Student: What is the target, and where is its site?

Tutor: It is a DNA-binding helix-turn-helix protein from Bifidobacterium vansinderenii, possibly just one domain. The site spans helices and adjoining loops, mixing charged and hydrophobic side chains.

Student: Here is the target sequence: MVRNEQLPPVSGTARAIATFIKADAEQKDVSIADLARALGKARSYASIRYNGLKTWSFDDVDSIAPILGYPDGMSLLRKADQSRLS

And here is the starting antibody Fv: VH: QVQLQESGPGLVKPSETLSLTCTVSGYSITGKGMWNWIRQPFGKGLEWMGYIDSYGFTNFNPSLKNRVTISRDTSKNQFSLKLSSVTAADTAVYYCARFTRRTGMEYWGQGTTVTVSS VL: DIQMTQSPSSLSASVGDRVTITCRASQDIFDLLNWYQQKPGKAPKLLIYYASSLQSGVPSRFSGSGSGTDYTFTISSLQPEDIATYFCQQNYGDPLTFGGGTKLEIK

Predicted starting complex, target first:
Amino acid sequence: MVRNEQLPPVSGTARAIATFIKADAEQKDVSIADLARALGKARSYASIRYNGLKTWSFDDVDSIAPILGYPDGMSLLRKADQSRLS
Amino acid sequence: QVQLQESGPGLVKPSETLSLTCTVSGYSITGKGMWNWIRQPFGKGLEWMGYIDSYGFTNFNPSLKNRVTISRDTSKNQFSLKLSSVTAADTAVYYCARFTRRTGMEYWGQGTTVTVSS
Amino acid sequence: DIQMTQSPSSLSASVGDRVTITCRASQDIFDLLNWYQQKPGKAPKLLIYYASSLQSGVPSRFSGSGSGTDYTFTISSLQPEDIATYFCQQNYGDPLTFGGGTKLEIK
Repeated sequence: MVRNEQLPPVSGTARAIATFIKADAEQKDVSIADLARALGKARSYASIRYNGLKTWSFDDVDSIAPILGYPDGMSLLRKADQSRLS
Repeated sequence: QVQLQESGPGLVKPSETLSLTCTVSGYSITGKGMWNWIRQPFGKGLEWMGYIDSYGFTNFNPSLKNRVTISRDTSKNQFSLKLSSVTAADTAVYYCARFTRRTGMEYWGQGTTVTVSS
Repeated sequence: DIQMTQSPSSLSASVGDRVTITCRASQDIFDLLNWYQQKPGKAPKLLIYYASSLQSGVPSRFSGSGSGTDYTFTISSLQPEDIATYFCQQNYGDPLTFGGGTKLEIK
């Protein structure tokens, strides 16, 4: 497990996607624990991605899309891109 | 306290558009949560129709075949339903409700009956 | 779509009885399951959220349990005011879907 104080930086795209997921989850009352459960992962796995410290993989995005109201990860990413451009 | 109240015509002719408004008091519709329309034919189950979220994005039940539009007026703290090309099968009680993924639909309007008849 | 199969569709019990209603989801819904009570002419009222969490102001005789695809709603000691129709509802995936309902009557 990587400690937060020495994680390498994520790309601008990865940070934007994490920012959208966090904001979208907060407005829908989806917790980090809920995301972790949908992923089949530990809460810490979801937490570092949720906070933009590590990249959500495409498989991760596919796994969390339904709880956020999207049919698949591509739909989620499309909404993330739309929110960034407005 | 959060209150939701449906309003709109109780009688709609077949093939026309059903239009309802939900007025929200005690909470801003741009706050946390999704703002939903749910319907219930008499003596039958509940059907989720769709919601509008705090960003203004909408999601609809695909079973309604793109007949549903949900919009909002943030200055009046209202959100609205339009259901096009109605038939007798659309006769139901219509509810608005505030939804969150964790707690479900904690706040409901009282419901309004819409009858589709000639 | 996630289908919710609720059983039984109707139930008759005596005051003081333990009442059990079940819902089965067509896939894992990760405990994102709610229970509602609906009395005639009224909107549904949330009783249980997140499978087992009791909504504020709801009597402790109501409870929920289960995980994965199988969920149970229990009234530990039936009271006359509990006559209603009960619905489960999954809120993991859109479209949001409800169980068919259980009409509860007193013998």

Tutor: Every structure and binding outcome here is a prediction from a modeled interface, not a measurement. Numbering runs sequentially along each chain, and each round is compared with the parent sequence, the best so far.

Student: What happens with heavy R102Y plus light F30W and L32D?

Tutor: Predicted binding is far weaker. Heavy Arg102 formed a salt bridge with target Asp34, light Phe30 lay against target Arg37 and Ala38, and light Leu32 against target Ile67. The mutant has no reliable pose, so blame cannot be assigned.

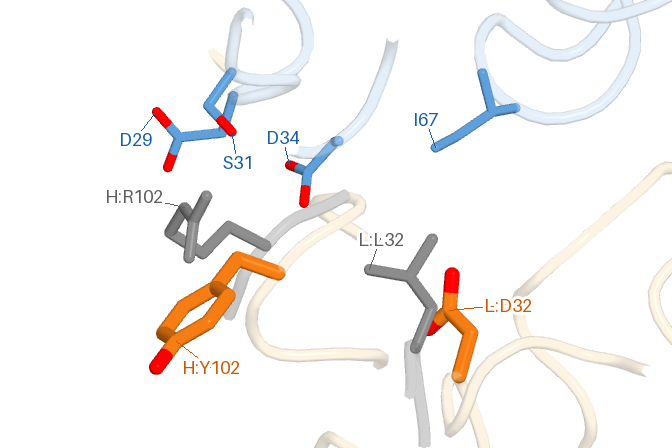
Heavy R102Y and light L32D near target Asp29, Ser31, Asp34 and Ile67, with old side chains gray, new ones orange and target residues blue. Here and below, any dashes link polar atoms that lie close in one sampled model; the discussion ignores those that don't recur across predictions.

Student: And heavy Y55L?

Tutor: Predicted affinity is higher, and this becomes the parent sequence. Leucine rests against target Gln27 just as tyrosine did, so the contacts leave the gain unexplained.

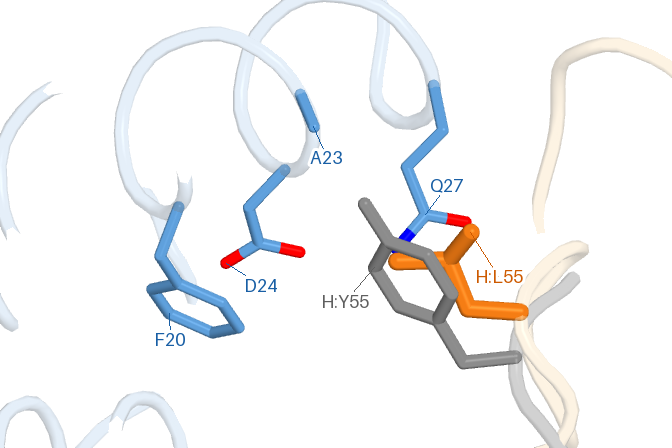
Heavy Y55L near target Asp24 and Gln27.

Student: What about heavy S54F and T103Y with light Y92F?

Tutor: The combination is computed to be strongly unfavorable. Heavy Phe54 replaces serine's hydrogen bonds to target Gln27 with packing, while heavy Asp53 and Leu55 lose hold of that glutamine, suggesting crowding. Heavy Tyr103 newly reaches target Asp29, and light Phe92 still meets target Pro66 and Ile67.

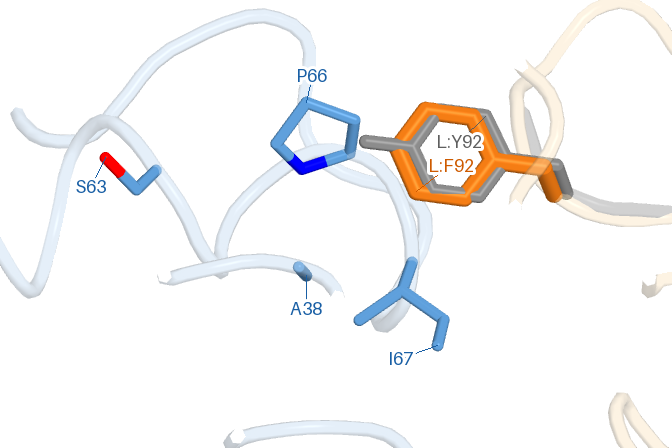
Light Y92F near target Pro66 and Ile67.

Student: How does light F30L fare?

Tutor: Predicted binding is stronger, so it is kept. Leucine preserves the packing on target Arg37 and Ala38 and the backbone hydrogen bond to Arg37. The smaller side chain may fit more easily, though contacts don't explain the gain: heavy Arg102 actually loses its bonds to target Ser31 and Asp34.

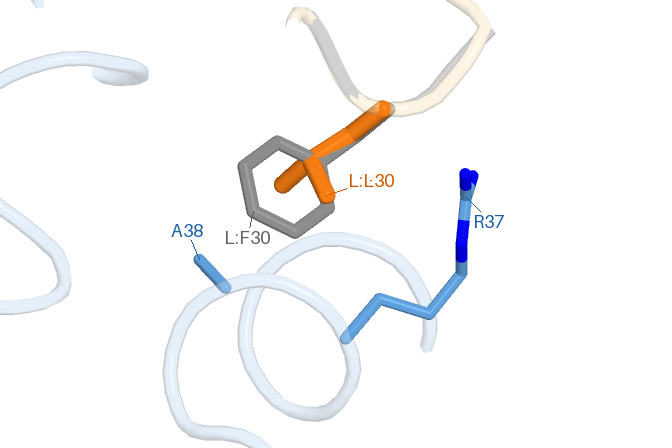
Light F30L near target Arg37 and Ala38.

Student: Suppose we combine heavy R101V and T103R with light D94N.

Tutor: That is more likely to bind, by the model, and all three carry forward. Heavy Val101 gives up arginine's hydrogen bond to target Ile67 but still nestles against target Val30 and Ile67, keeping the backbone bond to target Lys28. Light Asn94 adds a hydrogen bond to the backbone of target Gly69. Heavy Arg103 only grazes target Asp29.

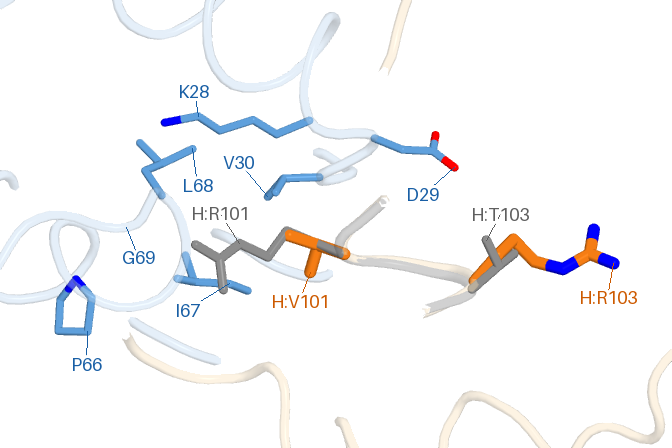
Heavy R101V and T103R near target Lys28, Asp29, Val30 and Ile67.

Student: And heavy V101R by itself?

Tutor: Predicted affinity is lower. Arginine regains its hydrogen bond to target Ile67 but no longer packs there, and light Tyr92 loses its backbone bond to that residue. This reversal isolates valine's value, probably as a compact fit for a hydrophobic patch.

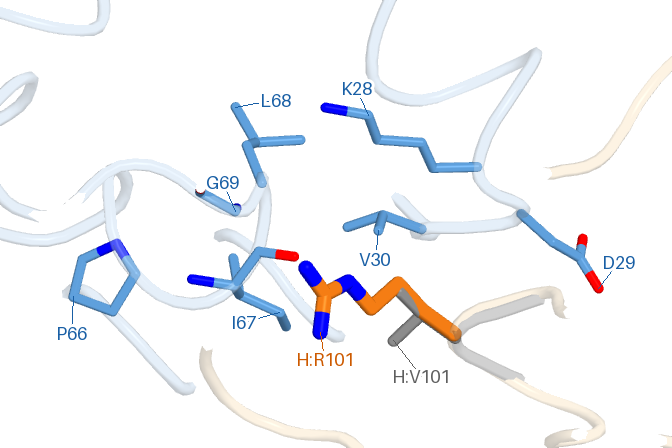
Heavy V101R near target Lys28, Val30 and Ile67.

Student: What does heavy G33K do?

Tutor: Predicted binding is about the same, so the parent sequence stays. The bond to target Gln27 runs between backbones, and lysine keeps it as glycine did. Heavy Lys32 loses its salt bridge to target Asp29, while heavy Leu55 gains a backbone bond to target Gln27.

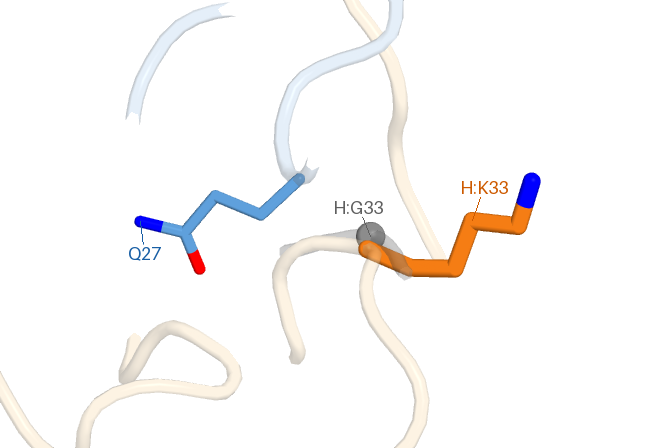
Heavy G33K near target Gln27.

Student: Next is heavy S54I with light L32F and Y92T.

Tutor: By the model, it is much less likely to bind. Light Thr92 hardly reaches target Pro66 and Ile67, where tyrosine packed and made a backbone bond. Heavy Ile54 loses serine's side-chain hydrogen bond to target Gln27, and light Phe32 adds contact with target Asp34. Losing the ring at light 92 is a plausible cause.

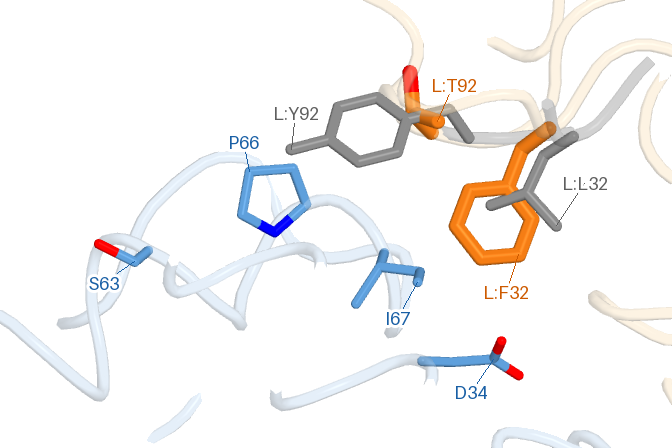
Light Y92T and L32F near target Asp34, Pro66 and Ile67.

Student: How about heavy K32N?

Tutor: Predicted affinity is essentially unchanged, and it is not adopted. Asparagine still touches target Gln27 but drops the salt bridge to target Asp29. That charge pair again looks dispensable, perhaps because water competes for it.

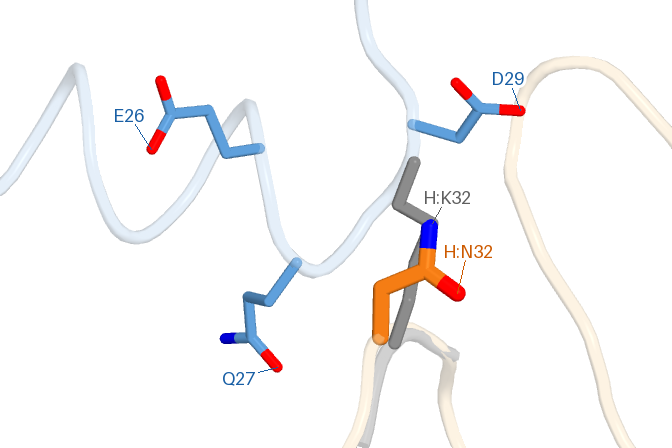
Heavy K32N near target Gln27 and Asp29.

Student: And heavy S54A with light I29V and L32F?

Tutor: The set is computed to be roughly neutral and is left behind. Heavy Ala54 trades a side-chain hydrogen bond for packing on target Gln27. Light position 29 has no steady contact either way, and light Phe32 again spans target Asp34 and Ile67. That shifts suspicion for the earlier drop toward heavy Ile54 or light Thr92.

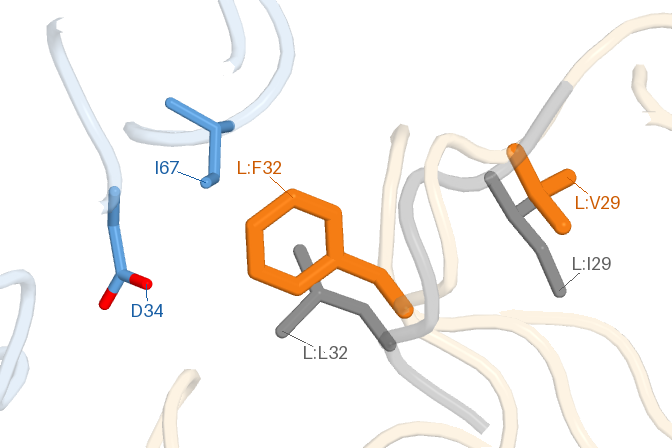
Light L32F and I29V near target Asp34 and Ile67.

Student: What of light Y50H, Y92F and N94D?

Tutor: Predicted affinity falls sharply. Light His50 cannot reproduce tyrosine's hydrogen bonds to target Asp34 and Arg37, and light Asp94 loses asparagine's bond to target Gly69. Light Phe92 retains tyrosine's contacts, so the missing polar bonds are the likelier cause.

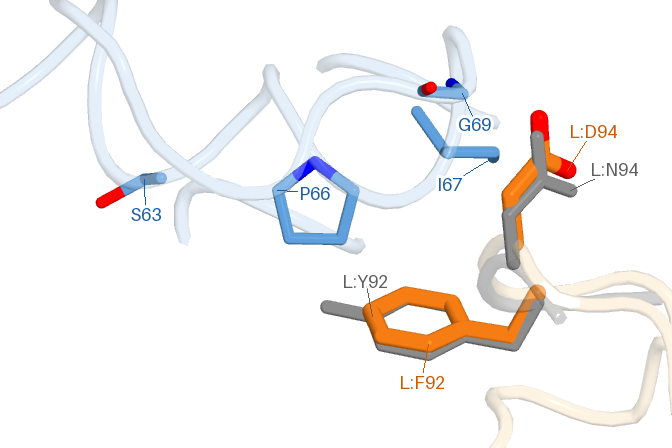
Light Y92F and N94D near target Pro66, Ile67 and Gly69.

Student: Then heavy Y51T, F57I and R102Y?

Tutor: Binding is predicted to be much weaker. Heavy Tyr51 only skimmed the target, heavy Phe57 covered target Lys79, Gln82 and Ser83, and heavy Arg102 lay against target Asp29. No dependable pose emerges. Both such cases include heavy R102Y, which is suggestive, though it never appears alone.

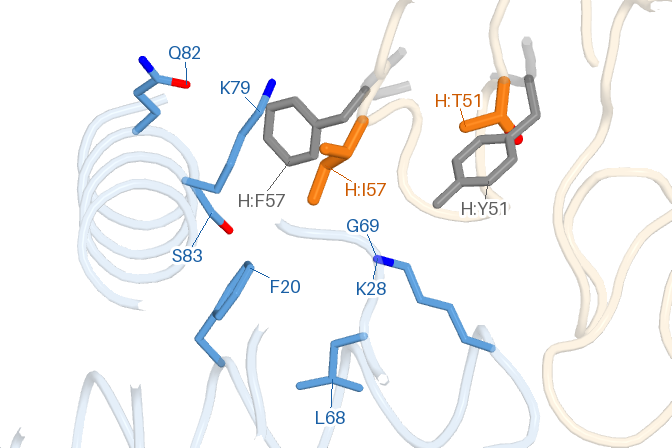
Heavy F57I and Y51T near target Lys28, Lys79, Gln82 and Ser83.

Student: What comes of heavy L55G and R102N with light Y50N?

Tutor: They are computed to be unfavorable. Heavy Gly55 all but loses leucine's contact with target Gln27, and light Asn50 loses tyrosine's bonds to target Asp34 and Arg37. Heavy Asn102 swaps packing for hydrogen bonds to target Asp29 and Asp34, apparently without making up the difference.

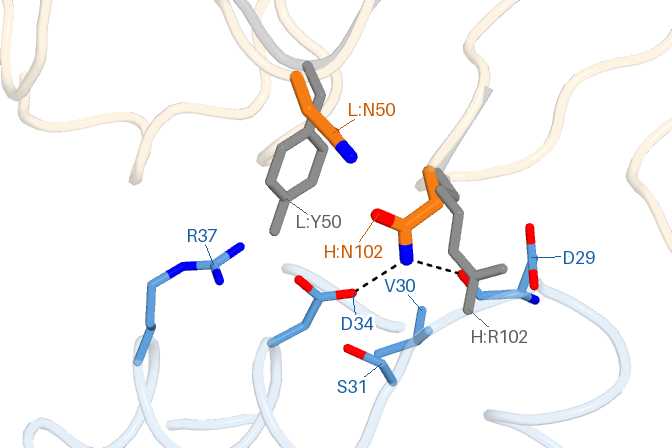
Heavy R102N and light Y50N near target Asp29, Asp34 and Arg37.

Student: Consider heavy G33S and F57Y with light N94K.

Tutor: The model makes this far less likely to bind. Heavy Ser33 keeps the backbone bond to target Gln27, but heavy Tyr57 holds only target Lys79, letting go of Gln82 and Ser83. Light Lys94 loses the hydrogen bond to target Gly69, and heavy Lys32 and Arg102 leave target Asp29. These losses may add up.

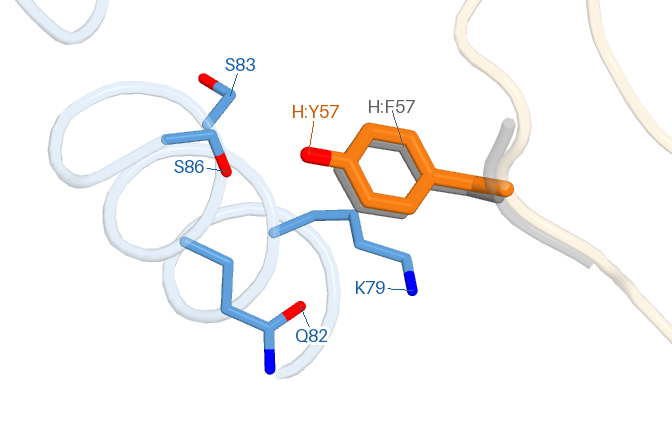
Heavy F57Y near target Lys79, Gln82 and Ser83.

Student: And heavy F57M, N59Y and V101T?

Tutor: Predicted binding is weaker. Heavy Met57 exchanges target Gln82 and Ser83 for Phe20, and heavy Tyr59 trades a hydrogen bond to target Gly69 for bonds to Lys28 and Tyr70. Heavy Thr101 adds a bond to target Lys28 but stops packing on Ile67, as arginine did, again suggesting a nonpolar preference.

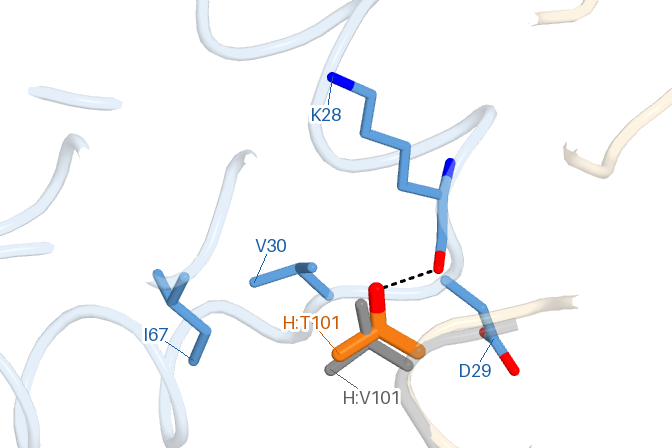
Heavy V101T near target Lys28, Val30 and Ile67.

Student: What about heavy G33R and T100E with light L30F?

Tutor: Affinity is predicted to be lower. Heavy Arg33 gains bonds to the backbone of target Glu26 and Gln27. However, where threonine packed on target Asp29, heavy Glu100 brings a like charge, probably repelling it. Light Phe30, already less favored than leucine, loses target Ala38.

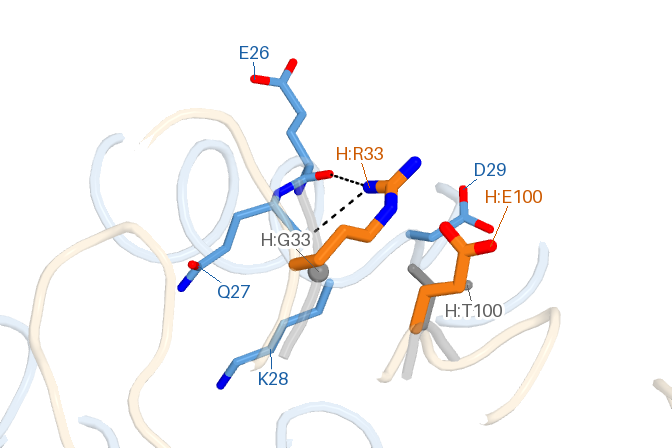
Heavy G33R and T100E near target Glu26, Gln27 and Asp29.

Student: How do heavy S54A and N59S with light G93R fare?

Tutor: They are computed to be favorable and enter the parent sequence. Heavy Ala54 packs on target Gln27 instead of hydrogen bonding, and heavy Ser59 loses asparagine's bond to target Gly69. Light Arg93 leans on target Pro66, which glycine hardly reached, and heavy Asp53 gains a salt bridge to target Lys28. The new contacts may outweigh the losses, but no mutation earns sole credit.

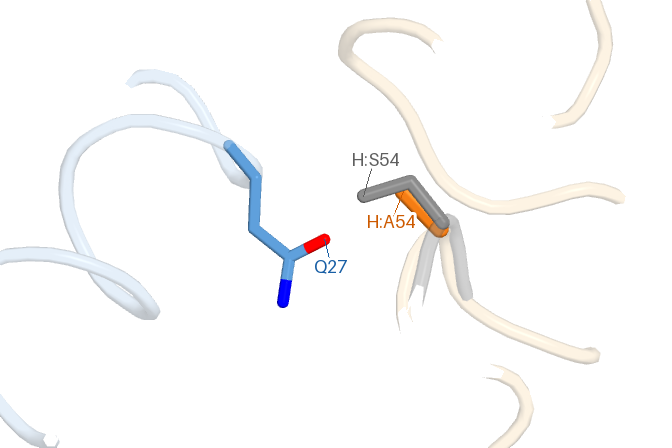
Heavy S54A near target Gln27.

Student: Which design is best overall?

Tutor: That one, with far stronger predicted binding than the start and a confidently modeled interface. It carries heavy S54A, Y55L, N59S, R101V and T103R, and light F30L, G93R and D94N.

Its sequence is: VH: QVQLQESGPGLVKPSETLSLTCTVSGYSITGKGMWNWIRQPFGKGLEWMGYIDALGFTSFNPSLKNRVTISRDTSKNQFSLKLSSVTAADTAVYYCARFTVRRGMEYWGQGTTVTVSS VL: DIQMTQSPSSLSASVGDRVTITCRASQDILDLLNWYQQKPGKAPKLLIYYASSLQSGVPSRFSGSGSGTDYTFTISSLQPEDIATYFCQQNYRNPLTFGGGTKLEIK

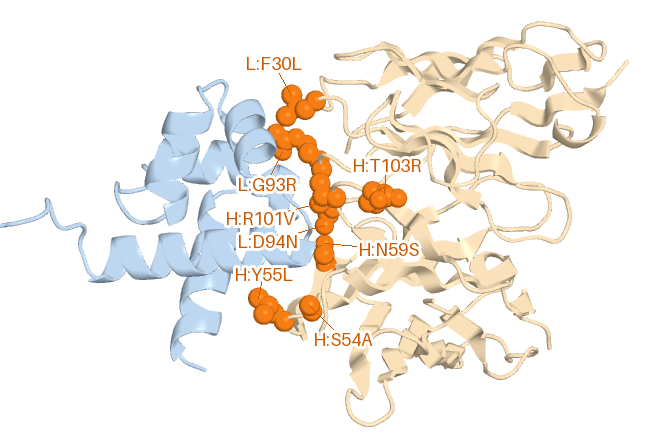
The final complex, with the target pale blue, the binder pale orange and side chains that differ from the start as orange spheres.

Student: So what does this target want from a binder?

Tutor: The predictions favor hydrophobic cover for target Val30, Pro66 and Ile67, from a compact valine at heavy 101, with light Leu32 and Tyr92 alongside. They prefer leucine to an aromatic at heavy 55 and light 30. Backbone bonds from heavy 33 and 101 hold target Gln27 and Lys28.

Combined mutations give more tentative support to a small residue at heavy 54, heavy Phe57 against target Lys79, Gln82 and Ser83, and heavy Arg102 beside target Asp29 and Asp34. The same goes for light Tyr50 bonding to target Asp34 and Arg37, and light Asn94 to target Gly69. The charge at heavy 32 appears optional.

The predictions lean against bulk at heavy 54, polar side chains at heavy 101, an acid at heavy 100, tyrosine at heavy 102, and shortening light Tyr50 or Tyr92.